Q: What is the target?

A: A histidine phosphatase family protein from Bacillaceae, possibly just one domain of it. All structures and binding effects discussed here come from computation, not measurement.

Q: Here is the target sequence: MCRRVSEEFPPEFIWSSTLLRASETAETLSNTIQCPVTFLDDLREMQDMESEFNFRLRAQNVLSYIRENSANYKRIAIISHGGMITKIIESFLQLPPEINDVWFNSNNTGIHLLEYTDHPYKLIRFLNSTTHLN

And the starting design, an 89-residue minibinder: HRLRIQLIPGSPYSSPPSPEEEERILRRYAEAVVDPSASEEEKYEARGALQRALHQANGALPEDEFDEYVRRIPRRVRELKAAARAALQ

Modelled complex:
């Protein structure tokens, strides 16, 4: 995974969840490609006392925060968890909360590549790519 | 401003939900979906719990075991929905 990212899609900056499952991956990637990392508690998986509504809102807010604080970069990586990644994709696509029968498969090492463009559309370049496992 | 974002999952989960936890999640979902008095918020929360259980299992299980997990879940949900409908009569 880290080798593929470093060779094919090198980010300029890494935003990572503070949970160990994510921070280990983030540190490995950062060391491999020599790019900076910032850790955000808001990228953590859904918390025990958190409602689905608040989890969705947290994902919207953290994506907005990352966009605002990534203005100087063209390529970033966000290292997070299955539930949060799903909510980030839903936020990127601006899906209403009533749509809840869509599944974004996220294998253990699957990578999604999204792109905000100048206008008029946003791109999903790929979802759940595991070609680095072949 | 153009921005490419790679979303990368962290380390895999160590195990799927326990059978007891799974049953609780499936029952909550089945009951919320069939109950006409359940609010949209209650249905949304129950679906979210099921989605997270599927993410946990997908992250923890080899692909062939996860495929079996995904086949089993709808079968159990149908049984639980039938039981929940009967209880409403």
């Amino acid at each position: 995974m880290c080798r593929r990212v470093s060779e094919e899609f090198p980010p300029e900056f890494i935003w990572s969840s503070t949970l160990l499952r994510a921070s280990e991956t983030a540190e490995t990637l950062s060391n491999t490609i020599q790019c900076p990392v910032t850790f955000l508690d808001d990228l953590r998986e859904m918390q025990d006392m958190e409602s689905e509504f608040n989890f969705r809102l947290r994902a919207q807010n953290v994506l907005s925060y990352i966009r605002e604080n990534s203005a100087n970069y063209k390529r970033i990586a966000i290292i997070s968890h299955g539930g949060m990644i799903t909510k980030i994709i839903e936020s990127f696509l601006q899906l209403p909360p009533e749509i809840n029968d869509v599944w974004f498969n996220s294998n253990n090492t699957g990578i999604h590549l999204l792109e905000y463009t100048d206008h008029p559309y946003k791109l999903i370049r790929f979802l759940n790519s595991t070609t680095h496992l072949n | 401003h153009r921005l490419r974002i790679q979303l990368i999952p962290g380390s895999p989960y160590s195990s799927p939900p326990s059978p007891e936890e799974e049953e609780r999640i499936l029952r909550r979902y089945a009951e919320a979906v069939v109950d006409p008095s359940a609010s949209e918020e209650e249905k949304y929360e129950a679906r979210g719990a099921l989605q997270r259980a599927l993410h946990q299992a997908n992250g923890a299980l080899p692909e062939d075991e996860f495929d079996e997990y995904v086949r089993r879940i709808p079968r159990r949900v149908r049984e639980l929905k039938a039981a929940a409908r009967a209880a409403l009569q």

Where do they meet?

A: The binder's first strand pairs with target strands on both sides, along Ile76 to Ser80 and His112 to Tyr116. Its second helix lies against the target around Glu52, Thr86 and Trp103. This is our initial working design.

Q: The first candidate makes binder mutations Gln6→Val, Pro9→Ala and His55→Asn. Gln6 touches target Phe9, Ala77 and Ile111, Pro9 rests on target Ile85, and His55 hydrogen-bonds to target Thr86. Should we expect improvement?

A: No, expect no meaningful change. Val6 keeps its backbone pairing and touches target Ala77, while Ala9 and Asn55 only graze the target. The preserved pairing may be what matters. We keep the starting design.

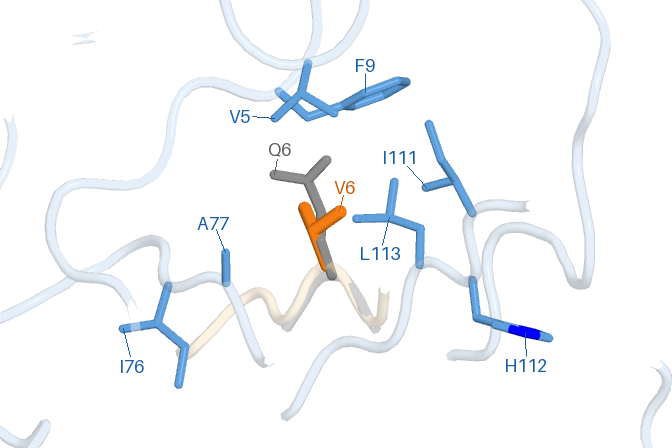
Binder Gln6→Val near target Phe9, Ala77 and Ile111, with the old side chain gray, the new one orange and target residues blue. The close-ups each come from a single predicted structure, whose polar contacts are dashed; the discussion ignores those that don't recur across predictions.

Q: Next are His1→Arg, Arg4→Tyr and Tyr13→Asn. His1 bonds to the target backbone at Ala71 and Tyr73, Arg4 forms a salt bridge with target Glu115, and Tyr13 bonds to target Glu45. Does the binder hold on any differently?

A: Not really; the prediction is as before, so we move on without them. Arg1 and Asn13 make only glancing contact. Tyr4 hydrogen-bonds to target Glu115 and lies against Leu113, perhaps compensating for the salt bridge.

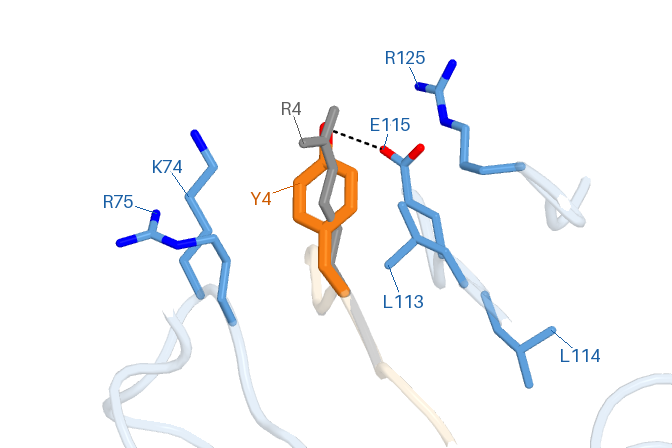
Binder Arg4→Tyr beside target Arg75, Leu113 and Glu115.

Q: His55 sits against target Gly82 and Trp103, besides bonding to Thr86. Is His55→Asn alone better, worse or the same?

A: The same, by prediction, and it is not adopted. Asn55 loses the hydrogen bond and just brushes those surfaces, suggesting the histidine contributes little here.

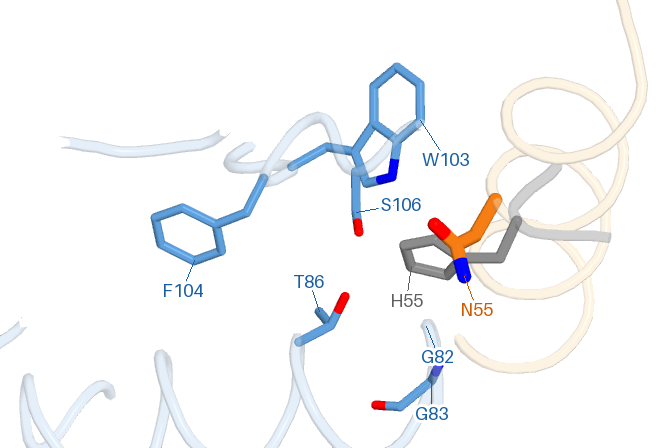
Binder His55→Asn near target Gly82, Thr86 and Trp103.

Q: His1 touches target Ala71, Tyr44 touches target Glu52 and Pro97, and Arg52 forms a salt bridge with that glutamate. What do His1→Tyr, Tyr44→Phe and Arg52→Trp do to binding?

A: Nothing notable; predicted binding holds steady and the working design stays. Tyr1 still touches target Ala71, Phe44 adds target Phe53 and Arg56, and Trp52 leans on target Glu45. Extra packing may offset the lost polar bonds.

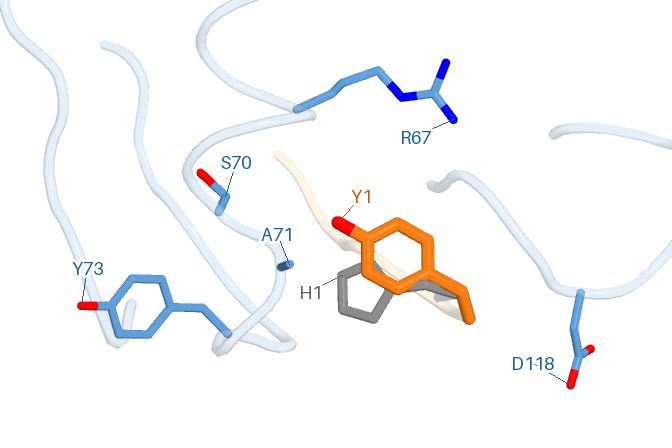
Binder His1→Tyr near target Ser70, Ala71 and Tyr73.

Q: Binder Leu7 nestles among target Ile78, Ile85, Ile88, Ile89, His112 and Leu114. Should Leu7→Ile improve things?

A: No, expect no meaningful change, so leucine stays. Ile7 keeps target Ile85, His112 and Leu114 but loses the others. A similarly sized hydrophobic side chain apparently suffices in this oily pocket.

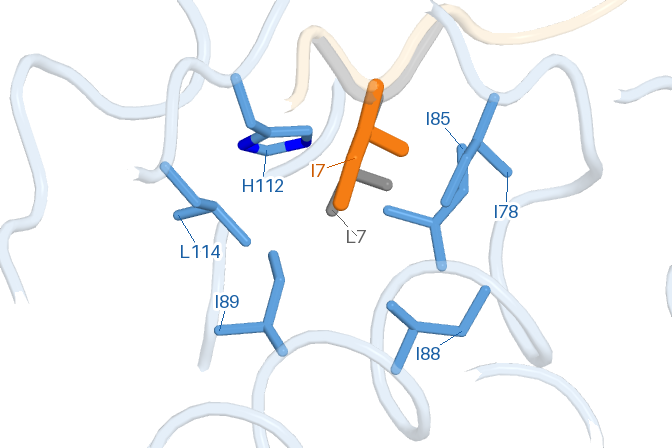
Binder Leu7→Ile among target Ile78, Ile85, Ile88 and Leu114.

Q: Leu3 lies against target Arg67, Ser70, Lys74 and Ile76, Arg52 pairs with target Glu52, and Asn58 bonds to target Asn105. With Leu3→Phe, Arg52→Asp and Asn58→Leu, does the hold change?

A: Yes, it is predicted to lose hold, and we drop the candidate. Its placement is too uncertain to read contacts. Phe3 might crowd its site, Asp52 might repel the glutamate, and leucine's side chain cannot hydrogen-bond, but these possibilities cannot be separated.

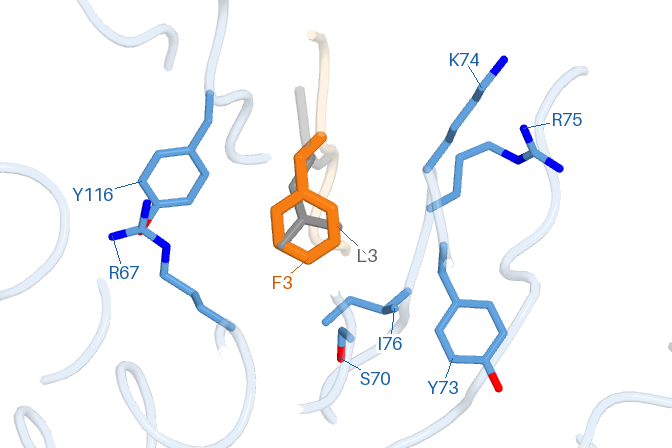
Binder Leu3→Phe beside target Arg67, Ser70, Lys74 and Ile76.

Q: Binder Arg4 pairs with target Glu115 but also sits near the positive target Arg125. Is Arg4→Gln better, worse or the same?

A: The same is expected, so arginine remains. Gln4 hydrogen-bonds to target Arg75 and Glu115 and preserves the backbone pairing. Giving up both an attraction and a repulsion may roughly cancel out.

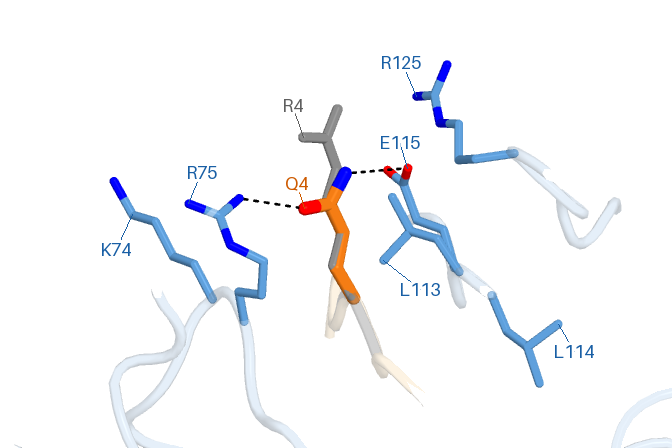
Binder Arg4→Gln near target Arg75, Glu115 and Arg125.

Q: Binder Ile8 touches target Met1 and Ile111. What does Ile8→Leu do?

A: Nothing notable to predicted binding, and it is left out. Leu8 also reaches target Val5 and Ile79, while binder Pro9 loses target Ile85. Either hydrophobic shape seems to fit.

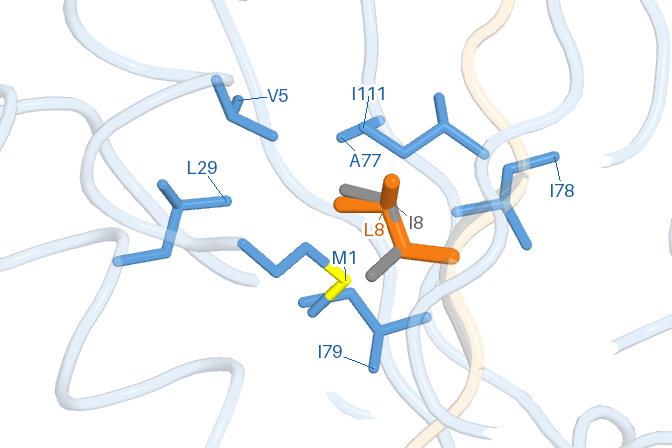
Binder Ile8→Leu among target Met1, Val5, Ile79 and Ile111.

Q: Pro9 rests on target Ile85 and Asn108 to Gly110, Gly10 pairs with the backbone of target Ser80, and Phe66 has no lasting contact. Should we expect improvement from Pro9→Ala, Gly10→Ile and Phe66→Tyr?

A: Yes, a large improvement is expected, and this becomes the working design. Ala9 makes backbone hydrogen bonds with target Thr109 and Gly110, helped by an amide hydrogen that proline lacks. Ile10 fills space against target Arg21, Ala22 and Thr25, and Tyr66 bonds to target Asn105. Extended pairing and new packing probably cooperate. Pro9→Ala brought no gain alongside different mutations earlier, and none of these is isolated.

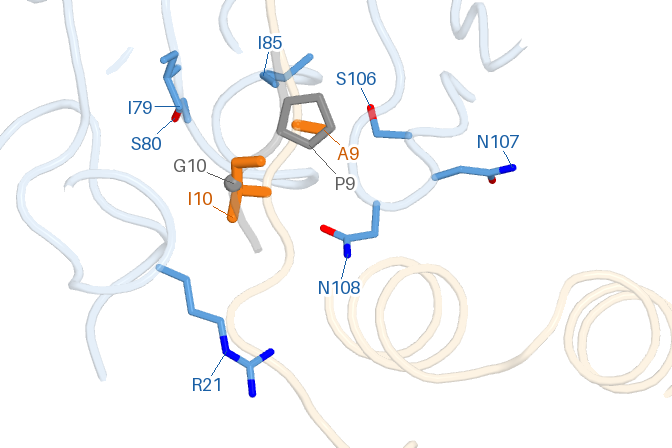
Binder Gly10→Ile and Pro9→Ala near target Arg21, Ser80, Ile85 and Asn108.

Q: Gln6 now touches target Phe9, Ala77, Ile111 and Leu113, and bonds to the Phe9 backbone. Does Gln6→Val alone change the hold?

A: Not really; it is modelled as before, and glutamine stays. Val6 loses that side-chain bond but keeps the strand pairing and touches target Phe9, Arg75 and Ala77. Valine suits strands, which may compensate.

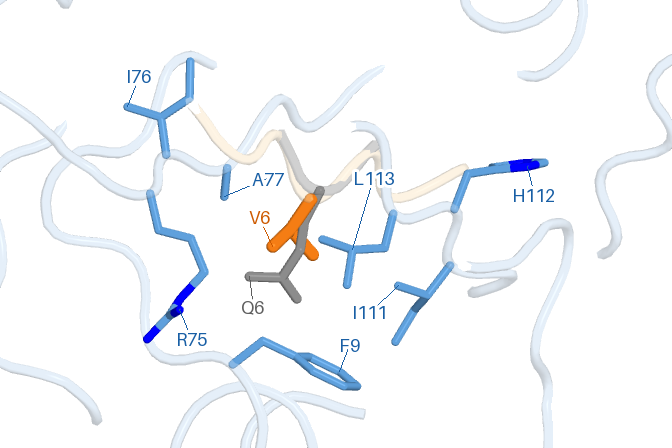
Binder Gln6→Val beside target Phe9, Arg75 and Ala77.

Q: Arg2 forms a salt bridge with target Glu115, Glu45 bonds to the backbone of target Glu52 and Phe53, and His55 bonds to target Thr86. Is Arg2→Glu with Glu45→Gly and His55→Phe better, worse or the same?

A: Far worse, by prediction, so it is discarded. Glu2 puts negative charge near target Asp118. Gly45 loses contact, and binder Tyr44 comes away from target Glu52, Phe53 and Pro97. The binder's new Phe55 touches target Met46 and Trp103 without bonding to Thr86. Repulsion and a glycine-loosened helix are both plausible causes.

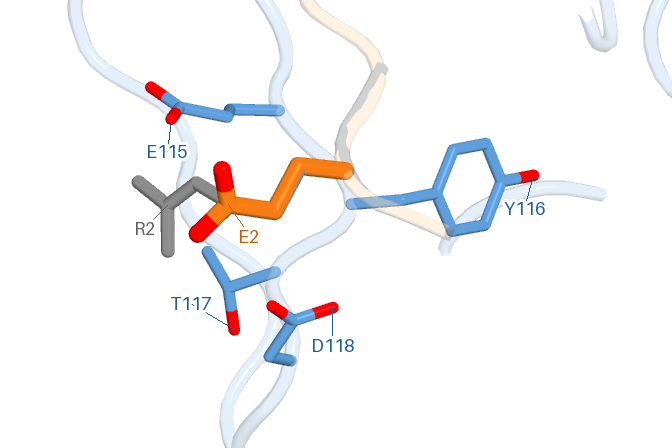
Binder Arg2→Glu near target Glu115, Thr117 and Asp118.

Q: Binder Gln51 hydrogen-bonds to target Lys87 and leans on Trp103. What does Gln51→Leu do?

A: It weakens predicted binding, so glutamine is retained. Leu51 still touches target Trp103 but cannot bond to the lysine, and binder Tyr66 loses its bond to target Asn105. With target Lys87 and Glu90 nearby, this spot probably needs a polar group.

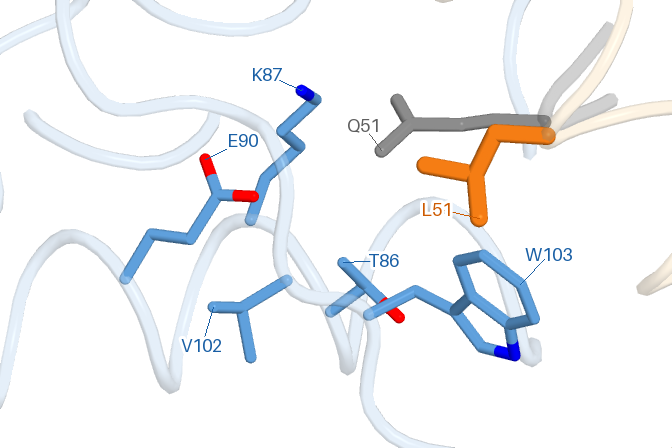
Binder Gln51→Leu beside target Lys87, Glu90 and Trp103.

Q: Binder Ala9 engages target Thr109 and Gly110 through its backbone. Should Ala9→Asn improve the binder?

A: Yes, improvement is expected, and it joins the working design. Asn9 keeps that pairing, fits against target His81 and Ile85, and bonds to Ser106 and the backbone of Gly82, Ser106 and Asn107. Its compact amide, both donor and acceptor, likely satisfies polar groups that alanine cannot, outweighing the loss of binder Tyr66's bond to target Asn105.

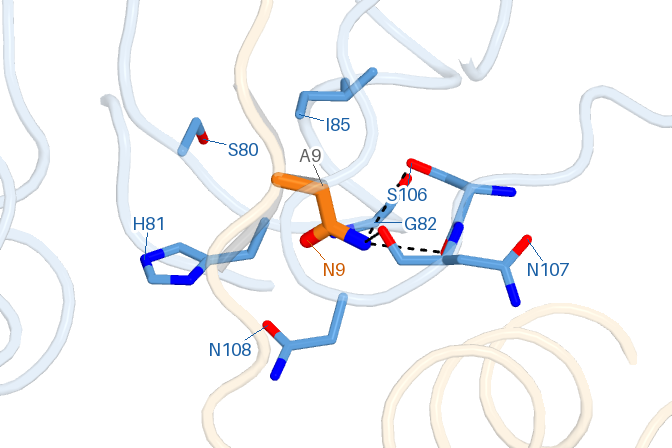
Binder Ala9→Asn among target His81, Gly82, Ser106 and Asn107.

Q: Leu7 fills the pocket around target Ile85, Tyr13 skims target Arg21 and Glu45, and Leu54 rests on target Trp103. Does the hold change with Leu7→Asn, Tyr13→Lys and Leu54→Glu?

A: Yes, a large loss of hold is predicted, and none is kept. Asn7 retains only target Ile85 and His112, while Lys13 and Glu54 make no persistent contact. Putting polar groups against hydrophobic surfaces is the likely cost, though the blame cannot be divided.

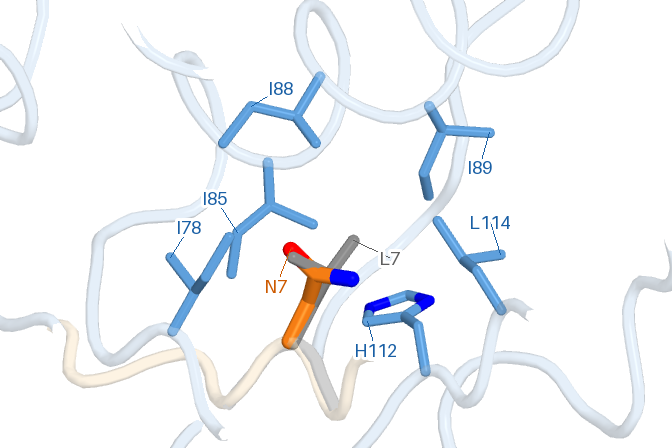
Binder Leu7→Asn among target Ile78, Ile85, Ile89 and Leu114.

Q: Pro74, in the binder's third helix, has no stable target contact. Is Pro74→Phe better, worse or the same?

A: Better, as modelled, and it is carried forward. Phe74 has no stable contact either, so the interface does not explain the gain. Removing a proline may steady the helix.

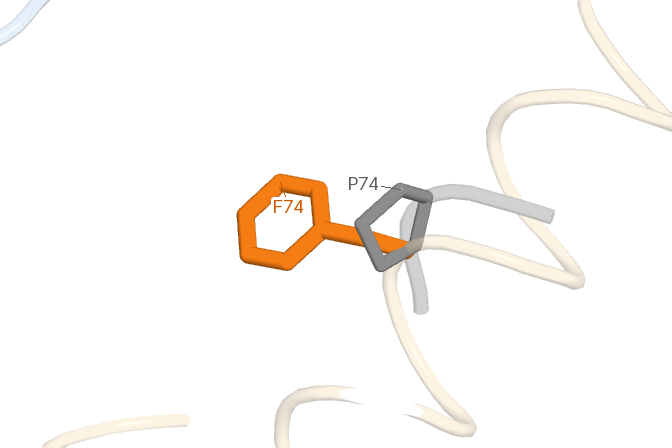
Binder Pro74→Phe, with no target residue close enough to be drawn.

Q: Binder Tyr29, Glu40 and Arg78, each in a different helix, make no consistent target contact. What do Tyr29→Phe, Glu40→Leu and Arg78→Pro do?

A: They strengthen predicted binding and all enter the working design. Phe29 meets target Asn100 and Trp103, and Leu40 meets target Phe53, Pro97 and Glu98, while Pro78 stays out of contact. Broader hydrophobic coverage is a plausible reason, but no single mutation can be credited.

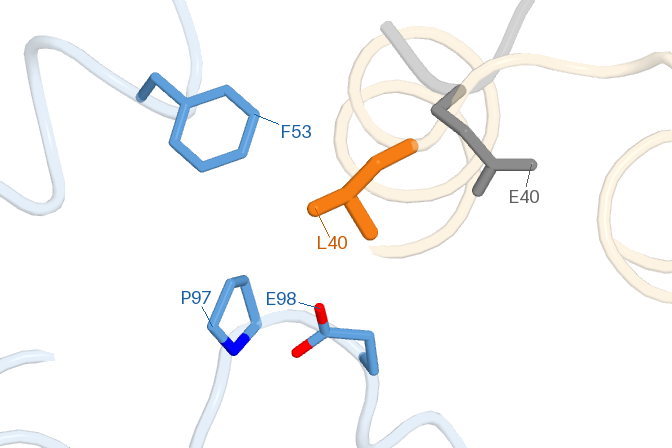
Binder Glu40→Leu against target Phe53, Pro97 and Glu98.

Q: Asn9 bonds around target Gly82 and Ser106, Arg52 pairs with target Glu52, and His55 bonds to target Gly82 and Thr86. Should Asn9→Phe, Arg52→Asn and His55→Asn bring improvement?

A: No, expect a steep decline; the working design stands. No reliable bound arrangement emerges. A bulky ring in Asn9's polar niche is the leading suspect, since His55→Asn and another replacement of Arg52 were tolerated earlier, but that is an inference.

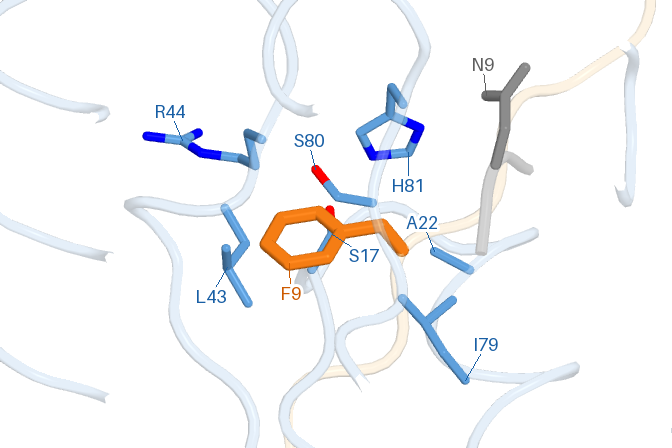
Binder Asn9→Phe, laid onto the earlier design's pose, near target Ala22, Ile79, Ser80 and His81.

Q: Tyr44 covers target Glu52, Phe53, Arg56 and Pro97 and bonds to Lys87. Glu45 bonds to the backbone of target Glu52, and Gln51 to target Lys87 and Glu90. Do Tyr44→Ile, Glu45→Ala and Gln51→Leu change the hold?

A: Yes, the binder is predicted to lose much of its hold, so they are rejected. Ile44 keeps only target Glu52, Ala45 loses contact, and Leu51 keeps only target Trp103. Gln51→Leu was already unfavorable alone, and losing the aromatic ring and further hydrogen bonds probably adds to that.

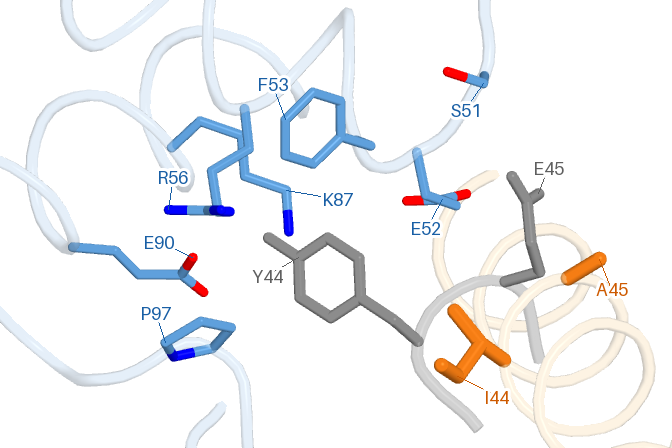
Binder Tyr44→Ile and Glu45→Ala near target Glu52, Phe53, Lys87 and Pro97.

Q: Which design comes out best overall?

A: The one carrying Pro9→Asn, Gly10→Ile, Tyr29→Phe, Glu40→Leu, Phe66→Tyr, Pro74→Phe and Arg78→Pro. It is predicted to bind far better than the start, with a confidently modelled interface in which binder Phe74 now reaches target Trp103.

Its sequence is: HRLRIQLINISPYSSPPSPEEEERILRRFAEAVVDPSASLEEKYEARGALQRALHQANGALPEDEYDEYVRRIFRRVPELKAAARAALQ

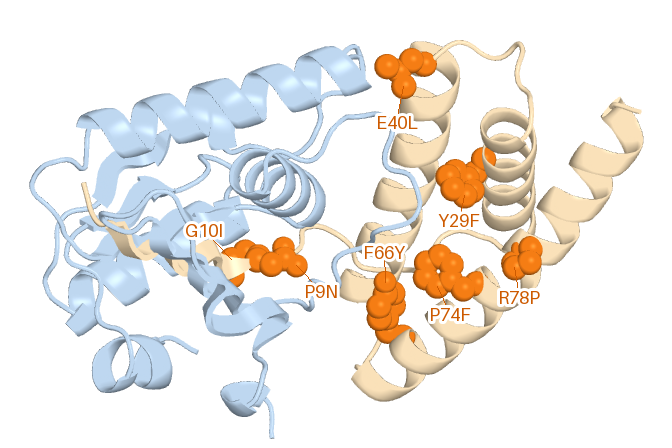
The final complex, with the target pale blue, the binder pale orange and side chains that differ from the start as orange spheres.

Q: What does this target want from a binder?

A: The predictions favor a strand paired on both sides, with leucine or isoleucine at binder position 7 and asparagine at 9, bonding around target Gly82 and Ser106. Isoleucine at 10, against target Arg21 and Thr25, belongs to the combination with the large gain. Positions 4, 6 and 8 tolerate some variation.

Along the helices, they favor glutamine at binder position 51 for target Lys87 and Glu90, and phenylalanine over proline at 74. Evidence from combined mutations also supports an aromatic ring at 44, glutamate at 45, and hydrophobic side chains at 29, 40 and 54, covering target Phe53, Pro97 and Trp103.

They argue most directly against leucine at binder position 51. Less certainly, they disfavor polar residues at 7 and 54, a bulky ring at 9, small residues at 45, and negative charge at 2 or 52, next to the target's acidic side chains.